# Nanobody replacements against a phage head-tail adaptor

Our target was the phage head-tail adaptor from Enterobacterales.

Target sequence: MRAGALRYRIKLYRPVISRDESGTEIVTVDYVTTVWAKAEALSHRKIRTADQQPVIEVQQFTVRPRADITINWLVEHQGRFFTVRTVDRNRPDRAIITTEADVQHDRV

Starting nanobody, numbered sequentially rather than by an antibody scheme: QLQLVESGGGLVQAGGSMRLSCAASRNTTAYSIGWHRQAPGKQRELVAKIIIDVPRYADSVKGRFTISRDNTKNTVYLQMNSLKVEDTAVYYCAARNLITGDDYWGQGTQVTVSS

The predicted pose of the binder on its target:
Amino acid sequence: MRAGALRYRIKLYRPVISRDESGTEIVTVDYVTTVWAKAEALSHRKIRTADQQPVIEVQQFTVRPRADITINWLVEHQGRFFTVRTVDRNRPDRAIITTEADVQHDRV
Amino acid sequence: QLQLVESGGGLVQAGGSMRLSCAASRNTTAYSIGWHRQAPGKQRELVAKIIIDVPRYADSVKGRFTISRDNTKNTVYLQMNSLKVEDTAVYYCAARNLITGDDYWGQGTQVTVSS
Repeated sequence: MRAGALRYRIKLYRPVISRDESGTEIVTVDYVTTVWAKAEALSHRKIRTADQQPVIEVQQFTVRPRADITINWLVEHQGRFFTVRTVDRNRPDRAIITTEADVQHDRV
Repeated sequence: QLQLVESGGGLVQAGGSMRLSCAASRNTTAYSIGWHRQAPGKQRELVAKIIIDVPRYADSVKGRFTISRDNTKNTVYLQMNSLKVEDTAVYYCAARNLITGDDYWGQGTQVTVSS
């Protein structure tokens, strides 16, 4: 994969599952790193819900190969947060991360 | 499950300031958390939210309101300055789990801005 195709800086966050003092499961998110990425908007899907104007933005990020990114990681791109839904590693020179934006509040 | 308790509401004169607090029952770093408000006869609207360290604001409050988060206290604050009569509403703390999408709501606190 040519380095010039990776034109954006994205931040990666990992969900961390732990327990509090009472033994209750909690989830936090840890910043992992910032990497160069290719960013492509794939589609805007309407989600039918009762009174909402549903828009899901699907964003695809291509990065250099890494083994750590999995489903439910978060990607920050240009101030917006995207949740990782799939990671494609079929090609050895890249990882392709398909994400969805949490956009319900954006309707206002 | 996450519980949210609002405090800090009350009566304030127009032009004044007020700070709302939302105490969460656990760490909120995996949540989008913020404030909605509902005035009588109107639909509930987003006021401000914070995801990790990135705040977002409704246009009607930009420059006047500031959201912040103190993770050591599991508390989110809304600093409201230059208050207007039209800011009068019940203010609700709300959170969404960024991973599951589950929503959680507080009981609300009344803010009344008198002229």

Every structure and outcome here was predicted by computation, and none was measured.

## I51L and R56K

The first candidate made two replacements in CDR2, I51L and R56K. With both in place, the nanobody was predicted to bind the target more loosely.

In the starting design, our initial reference, I51 rested against the target's F81, and R56 grazed the target's D106. The candidate could not be placed reliably on the target, so we had no new contacts to explain the loss. The reference stood.

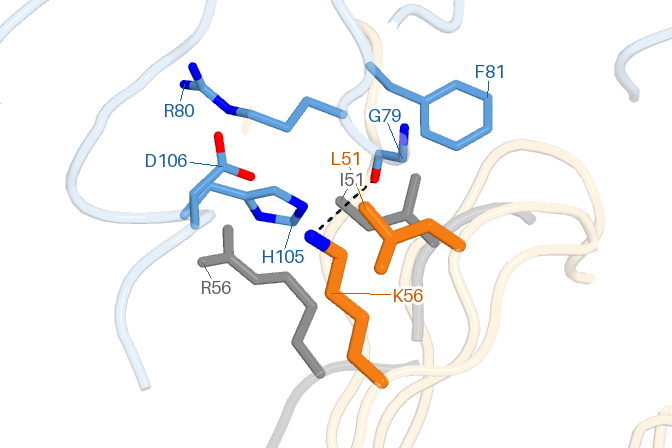
R56K and I51L, with old side chains in gray, new ones in orange, and target residues G79, R80, F81, H105 and D106 in blue. Throughout, dashed lines are the polar contacts of just the one model drawn; a bond that most other predictions lack is treated as absent in the text.

## I51P

Next came I51P alone. In silico, this replacement left affinity for the target about the same.

Proline lay against the target's F81 as isoleucine had, which suggested that a compact ring could serve beside that aromatic side chain. In CDR1, R26 lost its hydrogen bond to the backbone of target E25, with no evident net cost. We kept isoleucine.

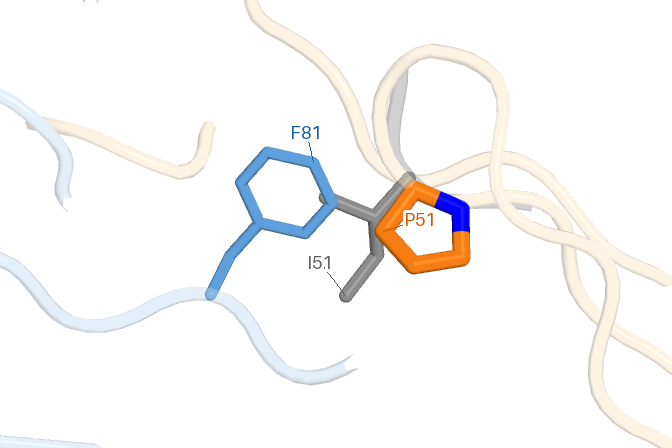
I51P beside the target's F81.

## I51L and I52W

This candidate changed adjacent CDR2 residues. For I51L with I52W, predicted binding was far lower.

In the reference, both isoleucines met the target's F81, and I52 also reached its Y13 and V29. Afterward, no dependable binding arrangement emerged. Tryptophan may have been too bulky for that hydrophobic patch, but I51L had now appeared in both poorly placed candidates, so it was a suspect too. Neither replacement went forward.

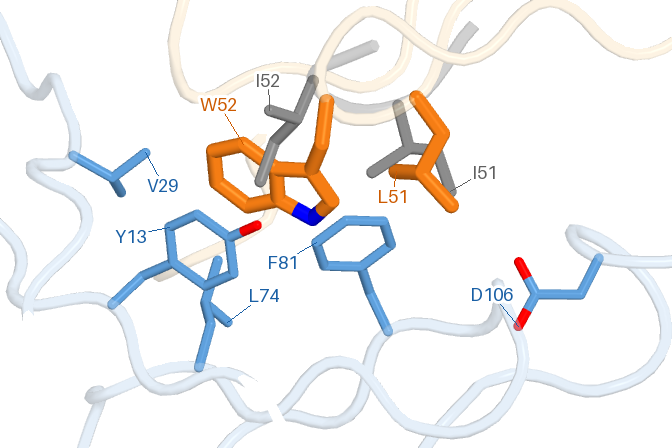
I52W and I51L with target residues Y13, V29, L74 and F81.

## D103T

Over in CDR3, we had D103T. Judged against the reference, it conferred no appreciable change in modelled binding.

Neither aspartate nor threonine held a consistent contact with the target, which would explain why removing the negative charge mattered little in this setting. The aspartate stayed.

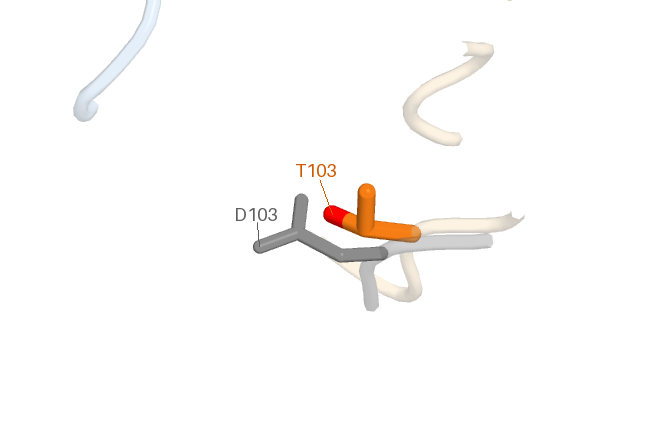
D103T, with no target residue near enough to be drawn.

## T29N, A30N and R96K

Here T29N and A30N in CDR1 joined R96K in CDR3. Once these were made, the nanobody was expected to bind much as before.

N29, like the threonine, only skimmed the target strand around T28. N30 kept alanine's contact with target V27 but let go of T28. Lysine preserved arginine's positive charge and its salt bridge to target D102, while also touching H105. These looked like modest trades, and the reference was unchanged.

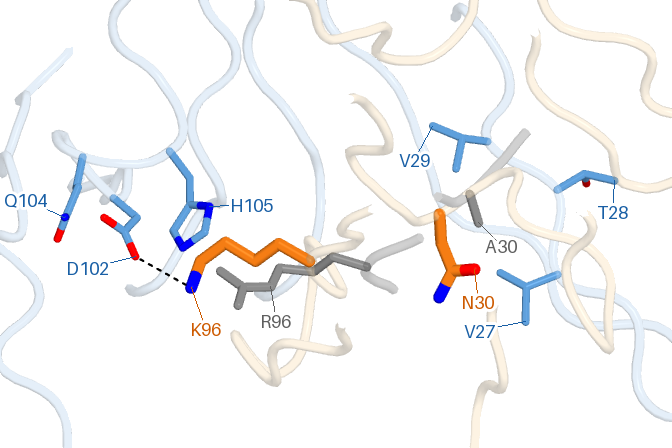
R96K and A30N with target residues including V27, T28, D102 and H105.

## K49Y, I52T and R56T

Back in CDR2, K49Y, I52T and R56T arrived together. In silico, they lowered affinity for the target.

K49 had leaned on the target's H105 and hydrogen-bonded to it, whereas tyrosine found no lasting partner. The smaller, more polar T52 still met target Y13 and F81 but no longer reached V29. T56 gave up arginine's light touch on target D106. Any of these losses could have contributed, and we set the candidate aside.

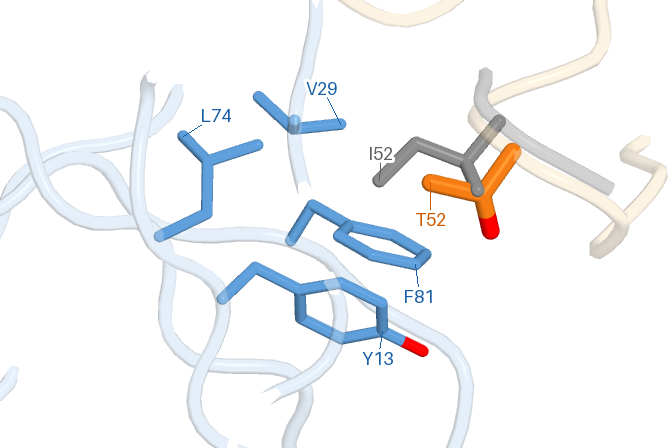
I52T among target residues Y13, V29, L74 and F81.

## I51T

Then came a single CDR2 replacement, I51T. For this candidate, computed binding was higher.

Threonine is branched like isoleucine, but smaller and tipped with a hydroxyl. It kept the contact with target F81, while the binder's T29 gained a hydrogen bond to the backbone of target V27. Perhaps threonine let the loops settle more favorably, though smaller size alone was no explanation, since proline had brought no gain. This became the reference.

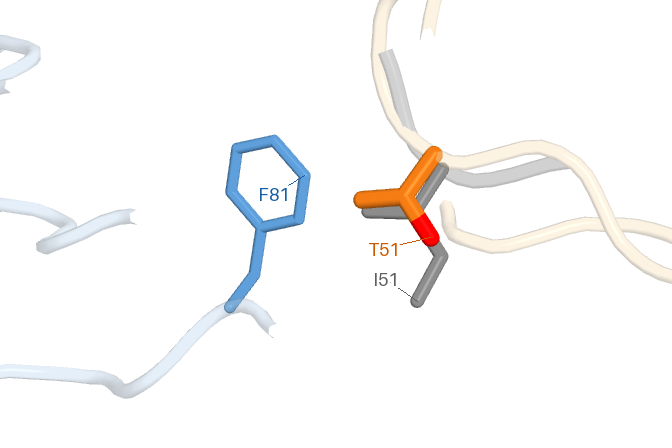
I51T next to the target's F81.

## L98M and I99L

The next pair, L98M and I99L, lay in CDR3. Against the new reference, they made essentially no difference to predicted binding.

M98 retained leucine's contact with target L74 and the backbone hydrogen bond to T83. L99 stayed against target N72 but lacked isoleucine's backbone hydrogen bond to R85, and the binder's T29 lost its bond to target V27. The contacts did not reveal what offset those losses. The reference stood.

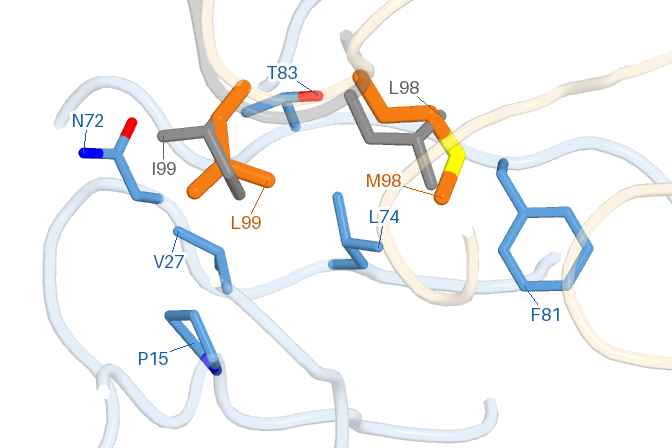
I99L and L98M with target residues including N72, L74, F81 and T83.

## K49R

K49R exchanged one positive side chain for another in CDR2. With arginine installed, the nanobody was predicted to bind about as tightly as before.

In this reference, lysine already formed a salt bridge with target D106. Arginine kept it, pressed against the target's H105 and D106, and hydrogen-bonded to their backbone. Possibly the cost of taking those polar groups out of water cancelled the extra contacts. We kept lysine.

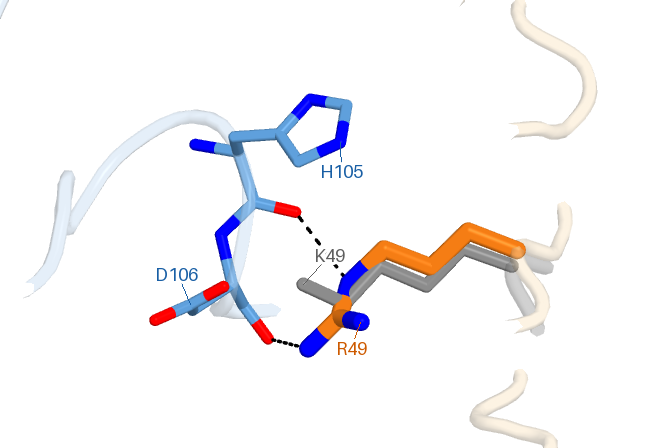
K49R beside target residues H105 and D106.

## T29S, L98M and T100S

This candidate combined T29S in CDR1 with L98M and T100S in CDR3. In silico, the combination raised affinity.

S29 sat against target T28, in place of threonine's hydrogen bond to the V27 backbone. The long, flexible M98 held on to target L74 and T83 and now reached F81, an aromatic partner well suited to methionine. Position 100 had no stable contact either way, while the binder's R56 picked up target V108.

Methionine was tempting to credit, but it had brought no gain alongside I99L. All three replacements entered the reference.

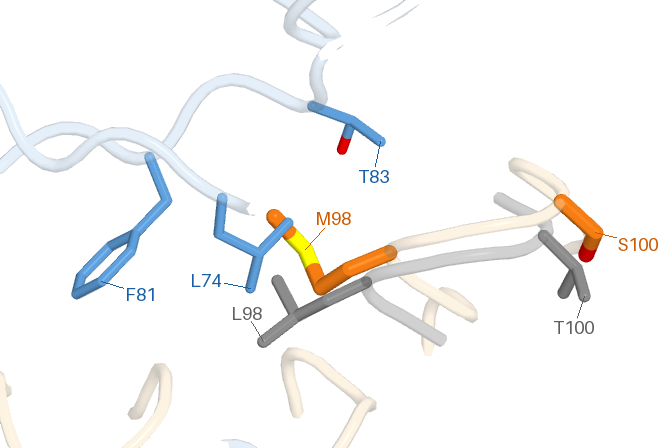
L98M and T100S with target residues L74, F81 and T83.

## A58K and M98S

Next, A58K in CDR2 was paired with M98S in CDR3. For this pair, predicted binding was lower.

Position 58 only brushed the target's V108, whether alanine or lysine. S98 preserved the backbone hydrogen bond to target T83 but lost methionine's hold on L74 and F81. That lost hydrophobic contact seemed the likelier cause, even though the binder's I99 gained a contact with target P15. Neither replacement was retained.

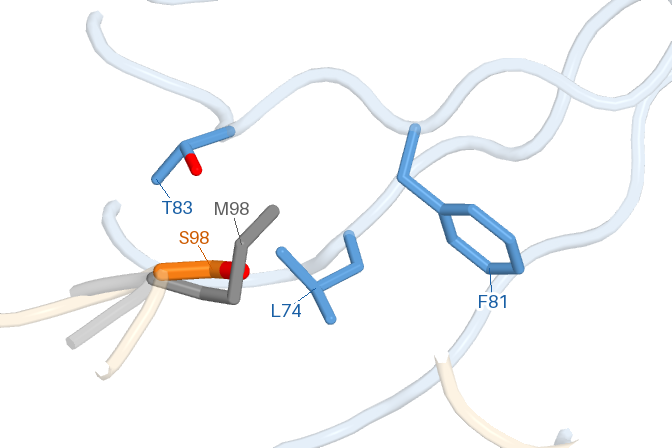
M98S facing target residues L74, F81 and T83.

## M98S

We then saw M98S on its own. Judged against the reference, it greatly diminished modelled binding.

Serine again kept the backbone bond to target T83, and this time still touched L74, but F81 was out of reach. The inference was that a short polar side chain could not cover this hydrophobic surface as methionine did. The contacts left unexplained why the loss was milder alongside A58K. Methionine stayed.

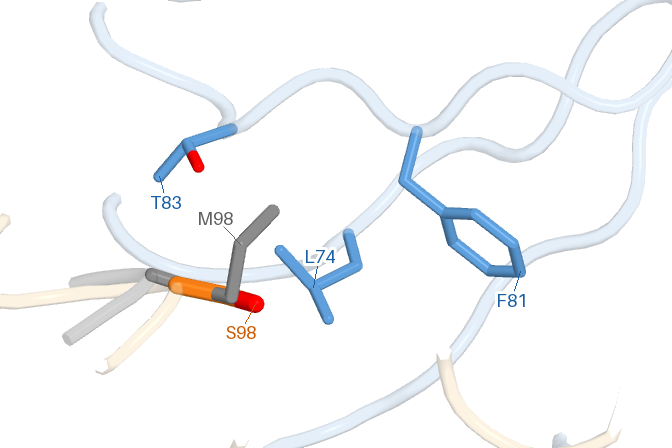
M98S with the target's L74, F81 and T83.

## S29L, V54I and I99Q

S29L, V54I and I99Q put one replacement in each CDR. Once they were introduced, the nanobody was expected to bind more loosely.

L29 met target T28 as serine had. The larger I54 kept target F81 but exchanged G79 for E76. Q99 preserved isoleucine's contacts with target N72 and R85 and added a hydrogen bond to the N72 backbone. Meanwhile, the binder's M98 slipped off target F81. Disturbed packing may have outweighed the added bond, and the reference stood.

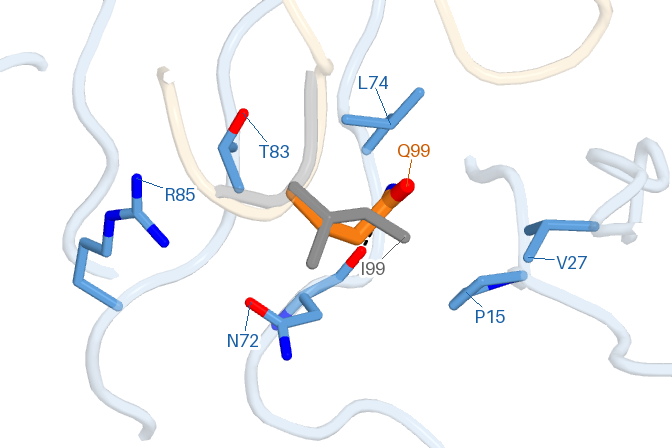
I99Q among target residues including P15, N72 and R85.

## I52M and V54L

I52M and V54L lengthened two hydrophobic side chains in CDR2. In silico, they reduced affinity for the target.

M52 still met the target's Y13, V29 and F81, and L54 added target E76 to valine's partners, G79 and F81. The losses lay elsewhere: binder R56 left target V108, and binder M98 left target F81. Longer side chains may have crowded that shared aromatic ring. We carried neither forward.

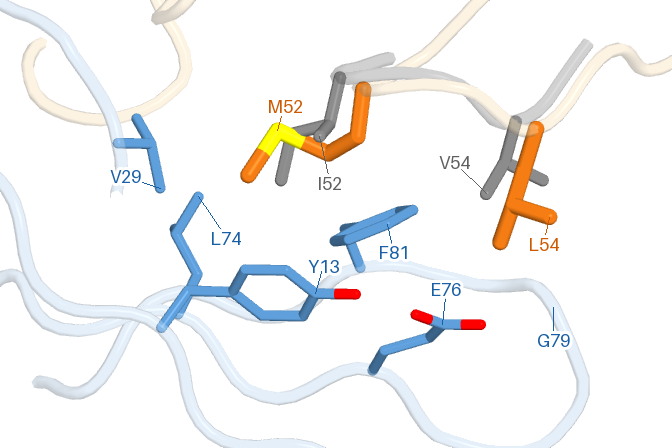
I52M and V54L with target residues including Y13, V29, E76, G79 and F81.

## K49L and I52L

Another CDR2 pair was K49L with I52L. For these replacements, predicted binding was higher.

Lysine had contacted target H105, hydrogen-bonded to its backbone and formed a salt bridge with D106. L49 gave up those interactions and nestled against the target's D106 and V108. L52 kept isoleucine's partners, target Y13, V29 and F81. In the framework, H36 now met target Q104, and L46 met target H105 and D106, although the binder's R56 lost V108.

Leucine at 49 plausibly helped the target's C-terminal tail lie against the framework, but its effect could not be separated from that of I52L. The pair entered the reference.

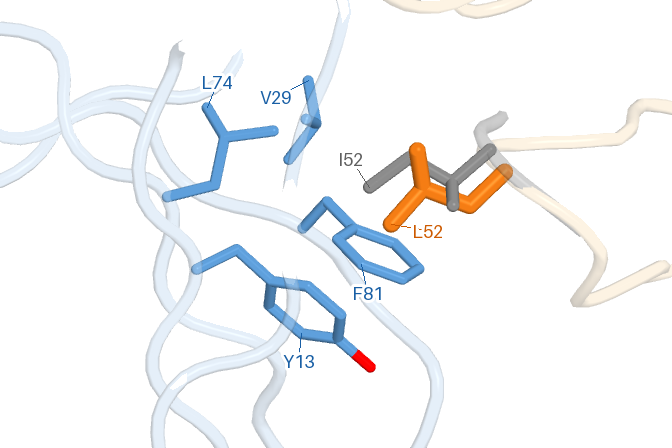
I52L among target residues Y13, V29, L74 and F81.

## L49Y

L49Y then changed that CDR2 position alone. Compared with the new reference, it weakened computed binding.

Tyrosine kept the contact with target V108 but traded D106 for V103. The binder's H36 lost target Q104, and its R56 lost both a salt bridge to target D106 and a hydrogen bond to that residue's backbone. The larger, rigid ring apparently unsettled the fit along the tail. We kept leucine.

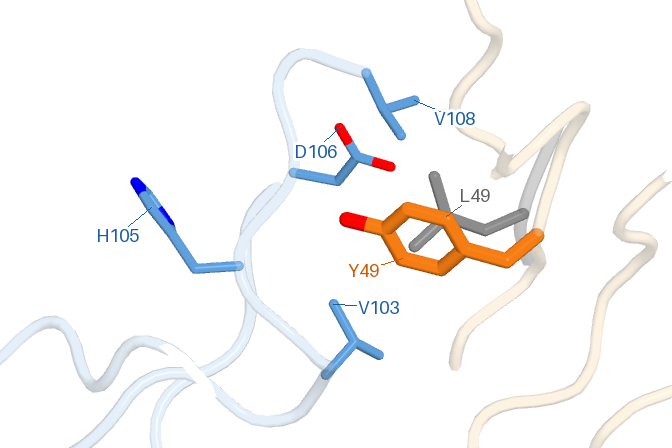
L49Y with target residues V103, H105, D106 and V108.

## S29F, R96H and I99L

Here S29F in CDR1 came with R96H and I99L in CDR3. With these in place, the nanobody was predicted to bind far more loosely.

F29 added target I26 to serine's T28 contact, and L99 added target V27 to isoleucine's partners. H96 still touched the target's D102 and H105 but, being shorter and mostly uncharged, lacked arginine's salt bridge to D102. The binder's D103 also lost its hydrogen bond and contact with target H105, which L49 now touched. The lost polar interactions were a plausible cause, though no replacement was isolated. The reference stood.

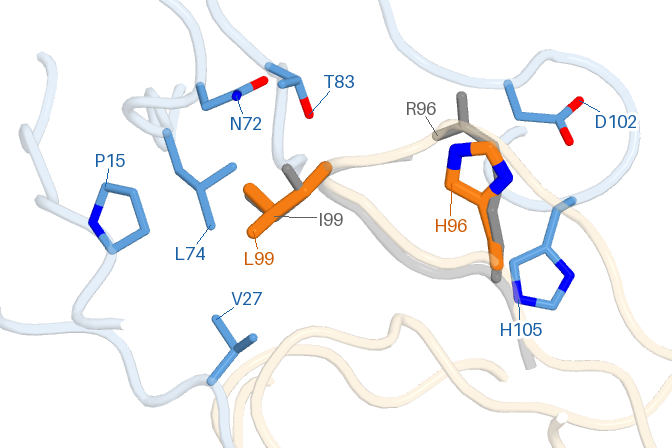
I99L and R96H with target residues including P15, V27, N72, D102 and H105.

## R56K and M98L

This candidate paired R56K in CDR2 with M98L in CDR3. In silico, affinity fell sharply.

By now R56 hydrogen-bonded to the backbone of target G79 and D106, formed a salt bridge with D106, and lay against R80 despite their like charges. Lysine, lacking arginine's broad hydrogen-bonding head, kept only the D106 backbone bond and remained near R80's charge. L98 matched methionine's contacts with target L74 and T83.

Framework contacts with the tail also thinned, and binder D103 approached the similarly negative target D102. The contacts pointed toward R56K without proving it responsible. We kept neither replacement.

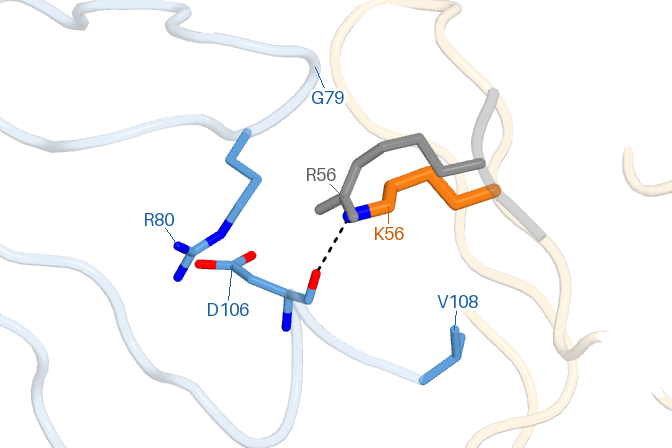
R56K with target residues G79, R80, D106 and V108.

## A94S, M98V and S100I

A94S, M98V and S100I all fell within CDR3. For this combination, predicted binding was much lower.

A94 had grazed target H105 and S100 had grazed target R85, but neither successor held a stable contact. V98 kept the contact with target L74 and the backbone bond to T83. However, the nanobody shifted on the target, with L46 losing target D106 and V108, and R56 losing its bond to target G79. Side chains branched close to the backbone may have reshaped the loop. The reference was unchanged.

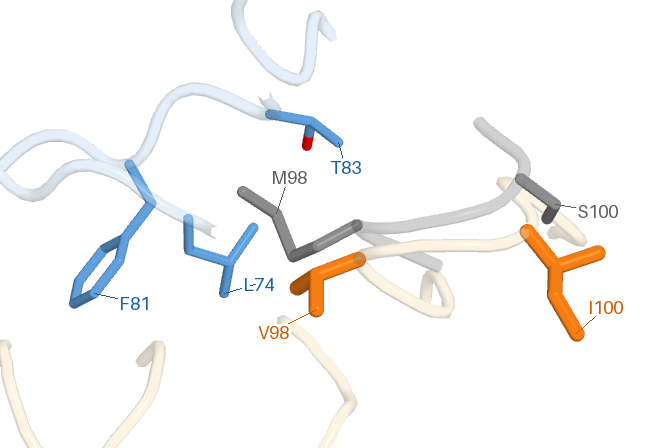
M98V and S100I with target residues L74, F81 and T83.

## T29S, K49L, I51T, I52L, L98M and T100S together

The best design overall was the reference established by K49L and I52L, which also carried T29S, I51T, L98M and T100S. It was predicted to bind far better than the starting nanobody, with a confidently modelled interface.

Final sequence: QLQLVESGGGLVQAGGSMRLSCAASRNTSAYSIGWHRQAPGKQRELVALITLDVPRYADSVKGRFTISRDNTKNTVYLQMNSLKVEDTAVYYCAARNMISGDDYWGQGTQVTVSS

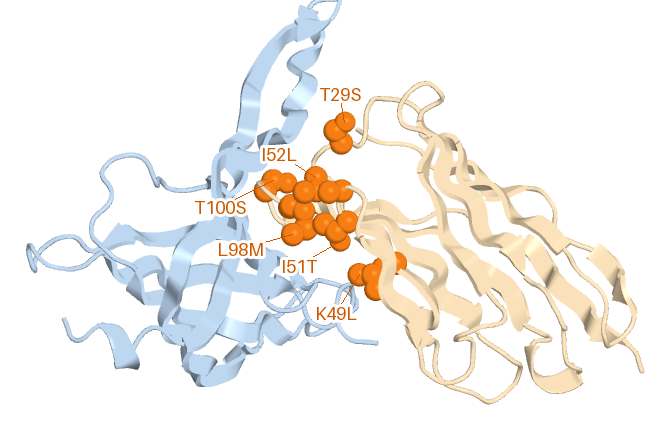
The whole final complex, with the target in pale blue, the binder in pale orange, and side chains that differ from the start as orange spheres.

So what did this target want from a binder? Across its Y13, V29, L74 and F81 surface, the predictions favored moderately sized side chains: threonine at binder position 51, leucine at 52, valine at 54 and methionine at 98. Binder M98 and I99 also made backbone hydrogen bonds to target T83 and R85, while small residues at 29 and 30 lay along target V27 and T28.

Toward the target's C terminus, the predictions favored leucine at 49 beside the framework's L46, with arginine at 56 to engage target D106. Position 96 appeared to need a positive charge opposite target D102, and lysine was tolerated there.

The clearest things to avoid, each predicted to weaken binding on its own, were serine at 98 and tyrosine at 49. Lysine at 56, histidine at 96, valine at 98, leucine at 51, tryptophan at 52 and larger residues at 54 were disfavored only in combinations, so those warnings were less certain.